Reading a nanobody interface on a PilZ domain protein

The target is a PilZ domain-containing protein from the Parcubacteria group, possibly a single domain of it: MNHGDERRKSYRANCNLNVGVSGDGKEVRAESLDISETGFKLRSHRRFVPDTRYELSFTLSPEVANIDCVATVAWINKIDDPDIFLTGFTFSEMSQENLLKIRQFIEEKGNSQDDI

The starting binder is a nanobody: QVQLVESGGGLVQAGGSLRLSCVVSGSVFSDDNMGWYRQAPGKQRELVAAIFGGDITDYVDSVKGRFTISKDNAKKTVYLQMNSLKPEDTADYFCNLRYVEGFGDRVWGQGTQVTVSS

In silico complex, binder last:
Amino acid sequence: MNHGDERRKSYRANCNLNVGVSGDGKEVRAESLDISETGFKLRSHRRFVPDTRYELSFTLSPEVANIDCVATVAWINKIDDPDIFLTGFTFSEMSQENLLKIRQFIEEKGNSQDDI
Amino acid sequence: QVQLVESGGGLVQAGGSLRLSCVVSGSVFSDDNMGWYRQAPGKQRELVAAIFGGDITDYVDSVKGRFTISKDNAKKTVYLQMNSLKPEDTADYFCNLRYVEGFGDRVWGQGTQVTVSS
Repeated sequence: MNHGDERRKSYRANCNLNVGVSGDGKEVRAESLDISETGFKLRSHRRFVPDTRYELSFTLSPEVANIDCVATVAWINKIDDPDIFLTGFTFSEMSQENLLKIRQFIEEKGNSQDDI
Repeated sequence: QVQLVESGGGLVQAGGSLRLSCVVSGSVFSDDNMGWYRQAPGKQRELVAAIFGGDITDYVDSVKGRFTISKDNAKKTVYLQMNSLKPEDTADYFCNLRYVEGFGDRVWGQGTQVTVSS
């Protein structure tokens, strides 16, 4: 069995979300490149600290209320110079209400993903 | 299935050195994150050193300048060179893998004991 197939537990929808990441008394804006029910991948110029919890704030669409949650750094990859990082986040504290918003967003993306 | 096997632990005098090895079996990406964690009795497991995608490394402050993490992708092996060992470094040391593009899944080894006597 290919380990790649076992590494993903939920469907990921491609997206481009602006995400506020707060920790250590600072707030940084990052760009989400995907989202699932369990987490997402962010692109940023800041390297986040592994295993560290951060407060996240983002909006799935203009008509949906903002989501505030807590997520933990799962993995980090430096992908370019100057310092551009991809960071995998796993949602650690996510309300059921907000999880349902994410689930619906993923379903809507799956139904209408005609990607360029 | 990916498995991690640590080796190289043992008993060593304070001021001495040890080199831990972690051999990875199974399919992994060269950019998967690898790290060493340690756990002393009654304490939480803590990060000691990590090597991330793009070959960036991180260390807990208490080991900076004394410990070096490295990897050999051809051998699928991650090392922890531990110099100037102190009794406070006594712990079980665990190798850890985190999948790039994963959602928090972690693979752990069984651990190797390091005991530093004064």

Numbering runs sequentially along each chain, with no antibody scheme. The target site comprises a basic N-terminal stretch (Arg7, Arg8, Lys9, Arg12), strand residues including Lys41, Asp51 and Val73 through Lys78, and a loop bearing Arg47, Val49 and Pro50. The nanobody's CDR3 loop meets the basic stretch and the target's Trp75, while CDR2 lies toward Pro50 and Lys78.

All structures and binding changes here are computed predictions, not measurements. Each variant is built on and compared with the current lead, initially the starting nanobody.

1. F103D replaces a CDR3 phenylalanine that rests against the target's Arg12 and Ser36, with a backbone hydrogen bond to Thr90. Predicted binding is much stronger, and this becomes the current lead. Asp103 keeps that bond, touches the target's Arg8, hydrogen-bonds to the backbone of Lys9 and Ser10, and takes over the Arg12 salt bridge from the binder's Glu101. A compact carboxylate probably suits this combination of positive charge and available backbone.

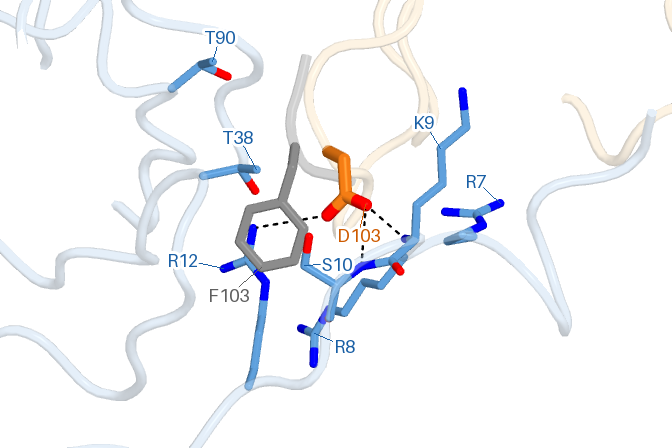
F103D near target Arg8, Lys9, Ser10, Arg12 and Thr90, with the old side chain gray, the new one orange and target residues blue. Each close-up shows one of several predicted models, with close polar atoms joined by dashes; the text follows the consensus of the predictions, so the two can differ.

2. G54T alters a CDR2 glycine that only grazes the target's Asn77 and Lys78. The substitution is predicted to be neutral and is not kept. Thr54 finds no stable partner. The neighboring Gly53 loses its backbone hydrogen bonds to the target, perhaps offset by small gains elsewhere.

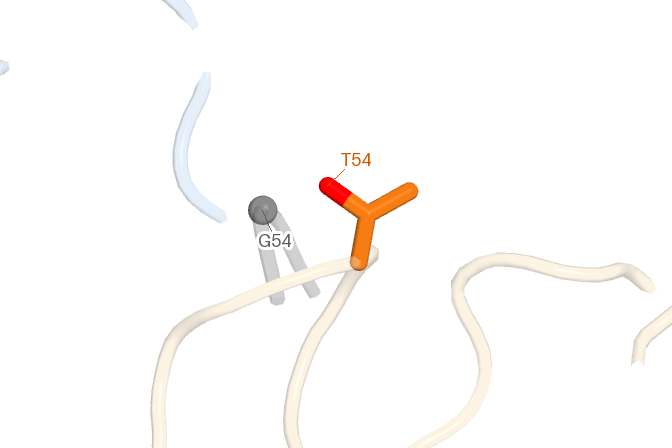
G54T, with the old binder laid onto the new pose and no target residue near enough to draw.

3. G104A adds a methyl group to a CDR3 glycine lying faintly against the target's Ala74 and Thr90. This is predicted to diminish binding. Ala104 touches Thr90, but the binder's Glu101 loses its bonds to target Arg8. The loop may need glycine's small size or backbone freedom here.

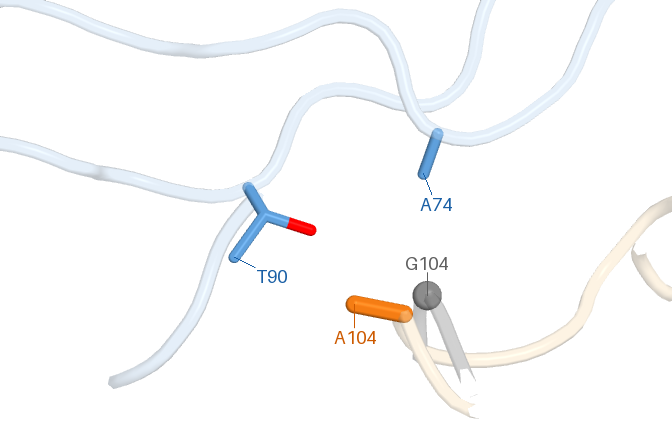
G104A beside target Ala74 and Thr90.

4. Y99R exchanges a CDR3 tyrosine that lies against the target's Arg7. Predicted binding is weaker. Arg99 merely brushes target Trp75, and the salt bridge between binder Asp32 and Arg7 disappears. The likely cost is removing an aromatic ring, a good surface for an arginine to lean on.

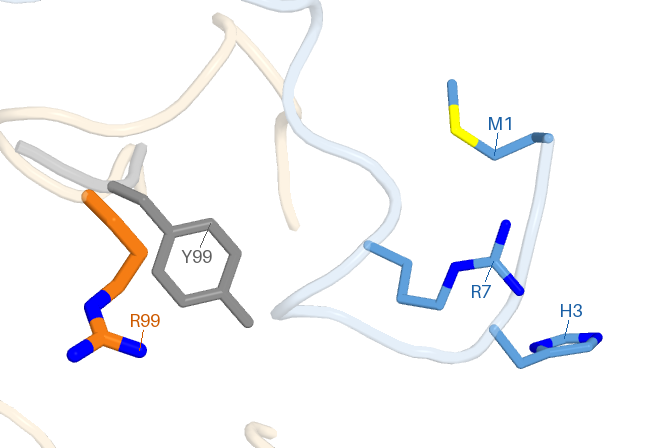
Y99R with target Met1, His3 and Arg7.

5. E101Q removes the charge from a CDR3 glutamate that forms salt bridges with the target's Arg8 and Lys41, bonds to Arg8 through its backbone and touches Trp75. The change is predicted to be deleterious. Gln101 retains the Trp75 contact and hydrogen-bonds to Lys41, but lets go of Arg8. Since the side chains are similar in shape, the missing charge is the probable cause.

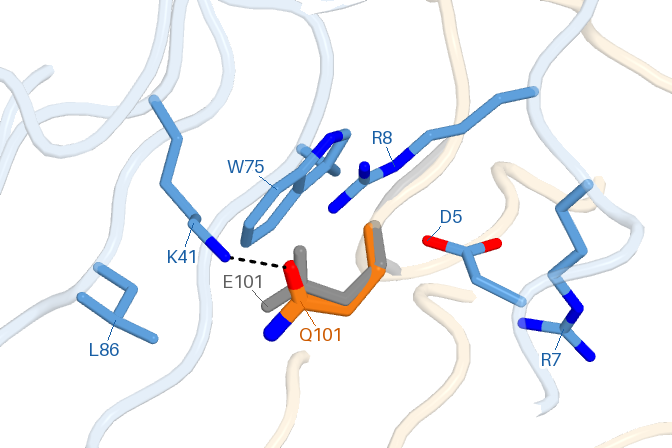
E101Q among target Arg8, Lys41 and Trp75.

6. E101K reverses the charge of that same partner of target Arg8 and Lys41. Predicted binding is far weaker. The complex cannot be modelled with confidence, so no new contacts can be described, but repulsion from those basic residues is plausible.

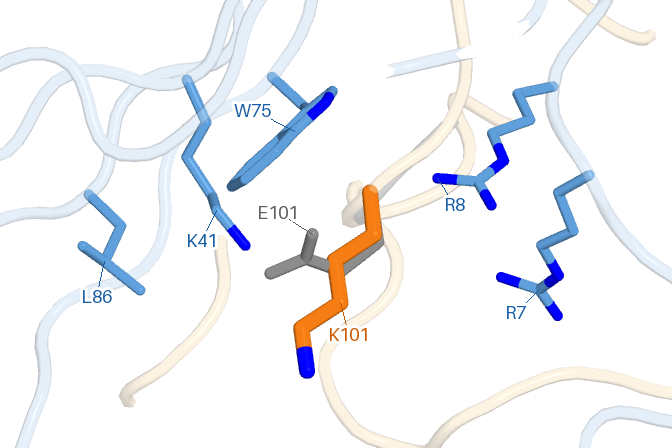
E101K with target Arg7, Arg8, Lys41 and Trp75.

7. D31E lengthens a CDR1 aspartate that scarcely reaches the target's Asn77. It is predicted to boost binding and joins F103D in the current lead. Glu31 now rests against Asn77, so the extra methylene seems to supply reach while preserving the charge.

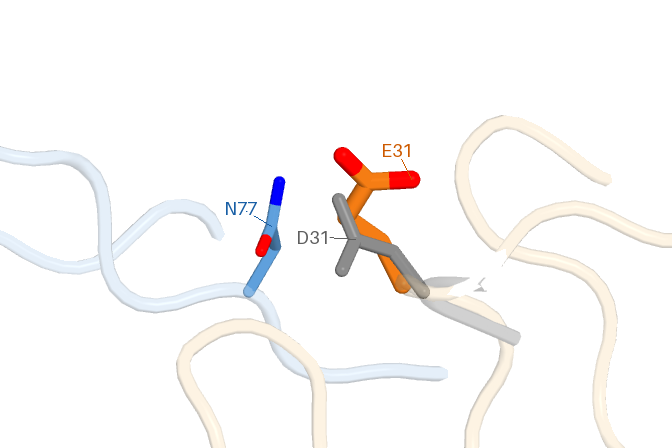
D31E next to target Asn77.

8. Y99T puts a small, branched side chain in place of the ring that meets target Arg7. This is predicted to diminish binding sharply. Thr99 loses Arg7 and hardly touches target Trp75, while the binder's Glu31 parts from Asn77 and its Asp103 loses the bond to Thr90. Arginine and threonine both fall short, suggesting that the lost ring matters beyond any added charge.

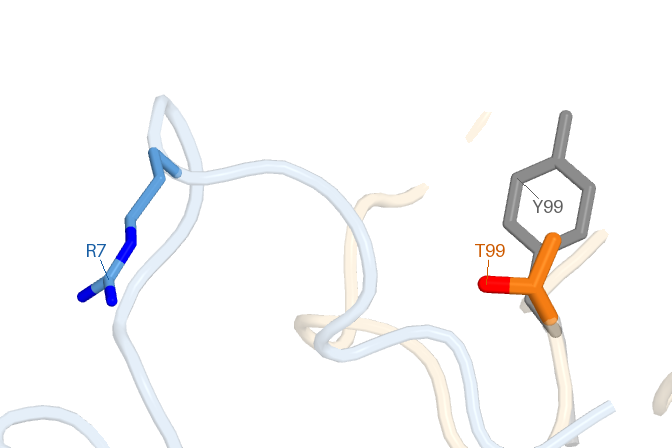
Y99T beside target Arg7.

9. V100Y enlarges a CDR3 valine that sits against the target's Trp75 and hydrogen-bonds to Arg7 through its backbone. Predicted binding is much weaker. Tyr100 keeps the Trp75 contact and gains a hydrogen bond to target Asn77, but the Arg7 bond is gone. The bulkier side chain may pull the backbone out of position.

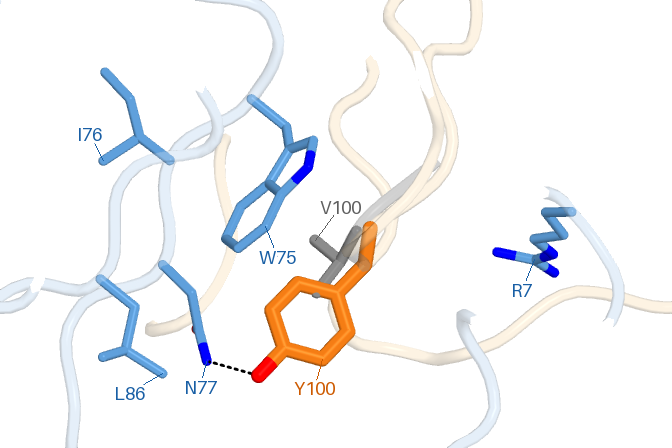
V100Y with target Arg7, Trp75 and Asn77.

10. D58W replaces a CDR2 aspartate that forms a salt bridge with the target's Arg47. The substitution is predicted to be beneficial and enters the current lead. Trp58 covers target Val49 and Pro50, and the binder's Leu47 and Ala50 also close onto Pro50. Burying this nonpolar patch apparently outweighs losing both the salt bridge and the backbone bonds of binder Gly53.

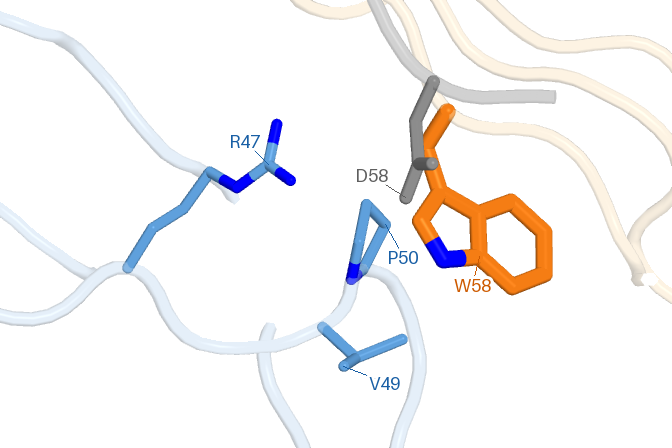
D58W near target Arg47, Val49 and Pro50.

11. E101D shortens the acid that pairs with target Arg8 and Lys41 and touches His3 and Trp75. Predicted binding is essentially unchanged, so the current lead keeps glutamate. Asp101 preserves the salt bridges and the Trp75 contact. Taken with the glutamine and lysine variants, this suggests that charge matters more than length here.

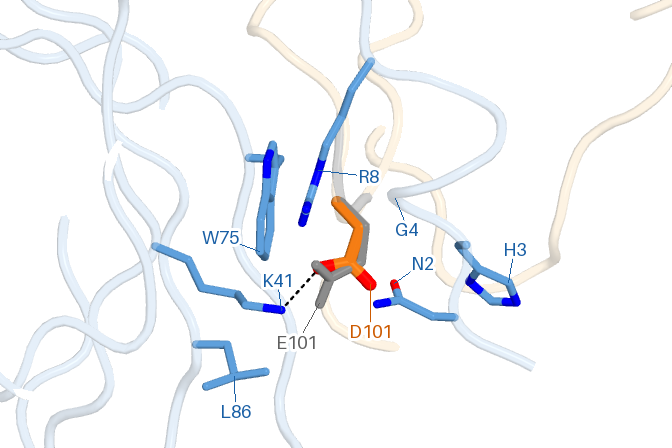
E101D with target His3, Arg8, Lys41 and Trp75.

12. S27D places an acid in CDR1, where serine makes only glancing contact with target Arg7. The effect is predicted to be neutral, and serine stays. Asp27 makes no lasting contact. A negative charge near a basic region seems to offer little unless it reaches a partner.

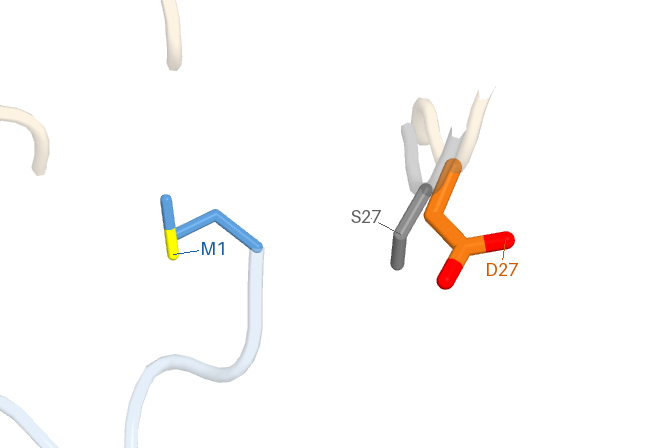
S27D with target Met1.

13. G53D adds a side chain to a CDR2 glycine that skims the target's Ile76, Asn77 and Lys78. Predicted binding is weaker. Asp53 touches Lys78 without forming a salt bridge, and binder Asp103 loses its bond to target Thr90. That bond also vanishes in the neutral E101D and S27D variants, so the contacts leave this result largely unexplained.

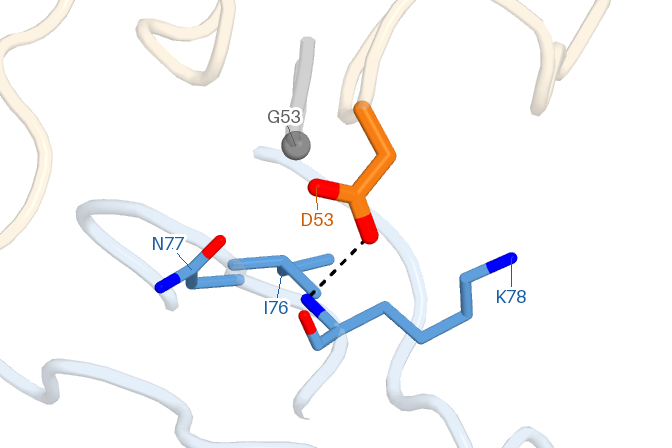
G53D alongside target Ile76, Asn77 and Lys78.

14. R98A truncates a CDR3 arginine that forms a salt bridge with the target's Asp51 and hydrogen-bonds to the backbone of Val73 and Ala74. This is predicted to be strongly deleterious. Ala98 makes none of those bonds and only grazes target Asn77. Arginine probably acts as an anchor, its guanidinium group satisfying an acid and backbone carbonyls together.

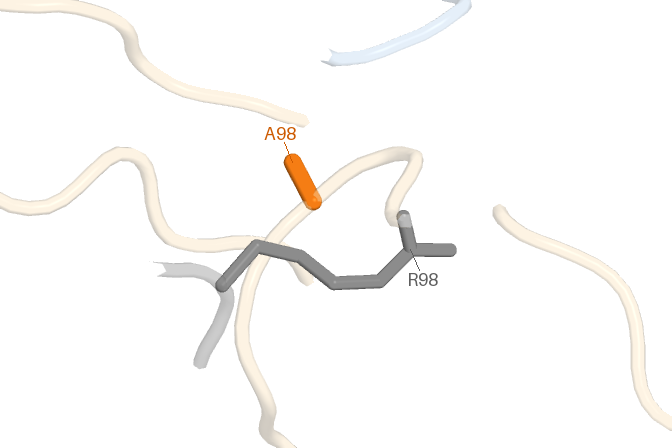
R98A, with the old binder laid onto the new pose and no target residue close enough to show.

15. D103K swaps in a positive charge for the aspartate that engages target Arg12 and the backbone of Lys9 and Ser10. Predicted binding is far weaker, and no reliable binding arrangement emerges. Lysine presumably faces repulsion from the basic stretch, and it cannot accept the hydrogen bonds that aspartate does.

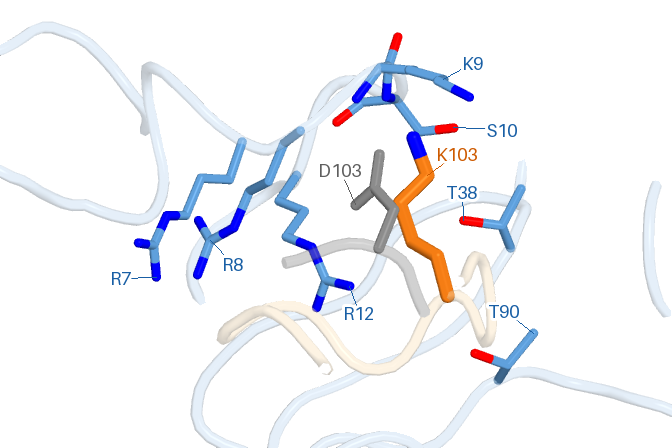
D103K laid onto the earlier design's pose, near target Arg8, Lys9, Ser10 and Arg12.

16. V100Y returns, now with Trp58 present and with the valine touching target Trp75 and Asn77 while its backbone bonds to Arg7. It is predicted to diminish binding again, though less severely. Tyr100 once more gains a hydrogen bond to Asn77 and loses the one to Arg7, and binder Glu31 separates from Asn77. The repeated trade supports the idea that tyrosine is too bulky here.

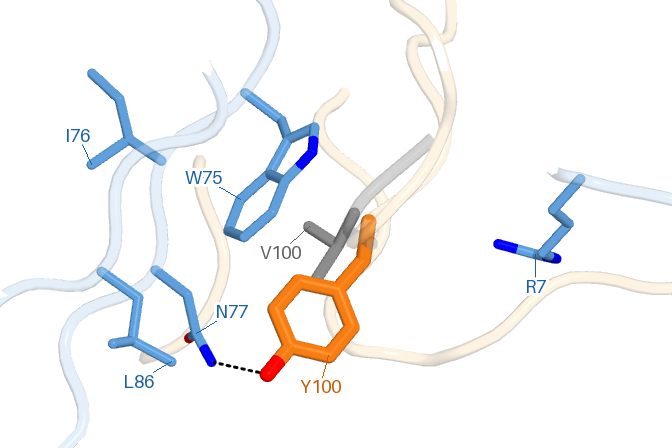
V100Y among target Arg7, Trp75, Ile76 and Asn77.

17. D103E lengthens the acid that bonds to target Lys9, Ser10, Arg12 and Thr90. Predicted binding is weaker. Glu103 still hydrogen-bonds to Lys9 and Ser10 but loses Arg12 and Thr90, and binder Asp105 gives up its salt bridge to Lys9. Unlike position 101, this spot appears to need a particular length as well as negative charge.

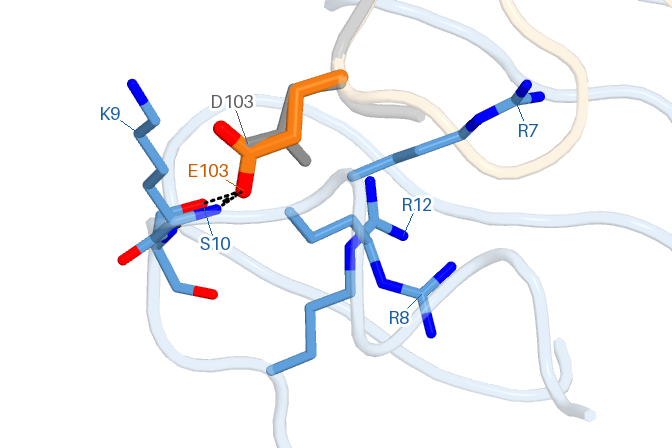
D103E with target Arg8, Lys9, Ser10 and Arg12.

The best design overall carries D31E + D58W + F103D. Its interface is modelled with confidence, and its predicted binding is much stronger than that of the starting nanobody.

Its sequence is: QVQLVESGGGLVQAGGSLRLSCVVSGSVFSEDNMGWYRQAPGKQRELVAAIFGGDITWYVDSVKGRFTISKDNAKKTVYLQMNSLKPEDTADYFCNLRYVEGDGDRVWGQGTQVTVSS

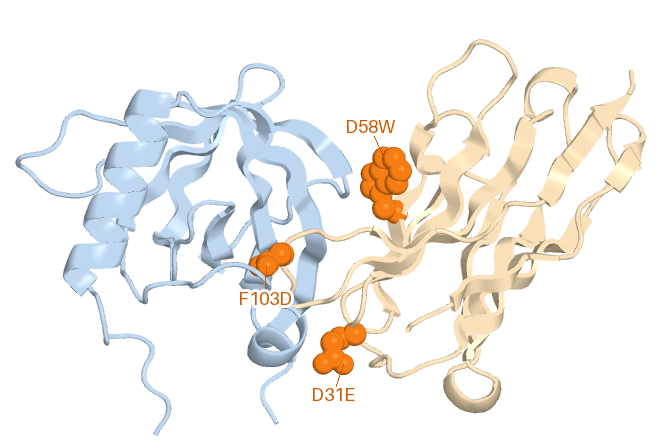
The whole final complex, with the target pale blue, the binder pale orange and the side chains that differ from the start as orange spheres.

For this target, the predictions favor a CDR3 whose charges match their immediate partners. Binder position 103 does best with aspartate, facing the target's Arg12 and the Lys9–Ser10 backbone. Position 101 accepts either acid against Arg8 and Lys41, while position 98 favors arginine for Asp51 and the nearby strand backbone. Between them, the preference is for tyrosine at 99 against target Arg7 and a compact valine at 100 against Trp75. Outside CDR3, tryptophan at 58 covers the target's Val49 and Pro50, and glutamate at 31 reaches Asn77.

The predictions disfavor lysine at binder positions 101 and 103, a neutral amide at 101, a longer acid at 103, and the loss of Arg98 or the Tyr99 ring. They also argue against tyrosine at 100, alanine at 104 and aspartate at 53. Side chains that find no target partner, as tried at 27 and 54, bring no predicted gain.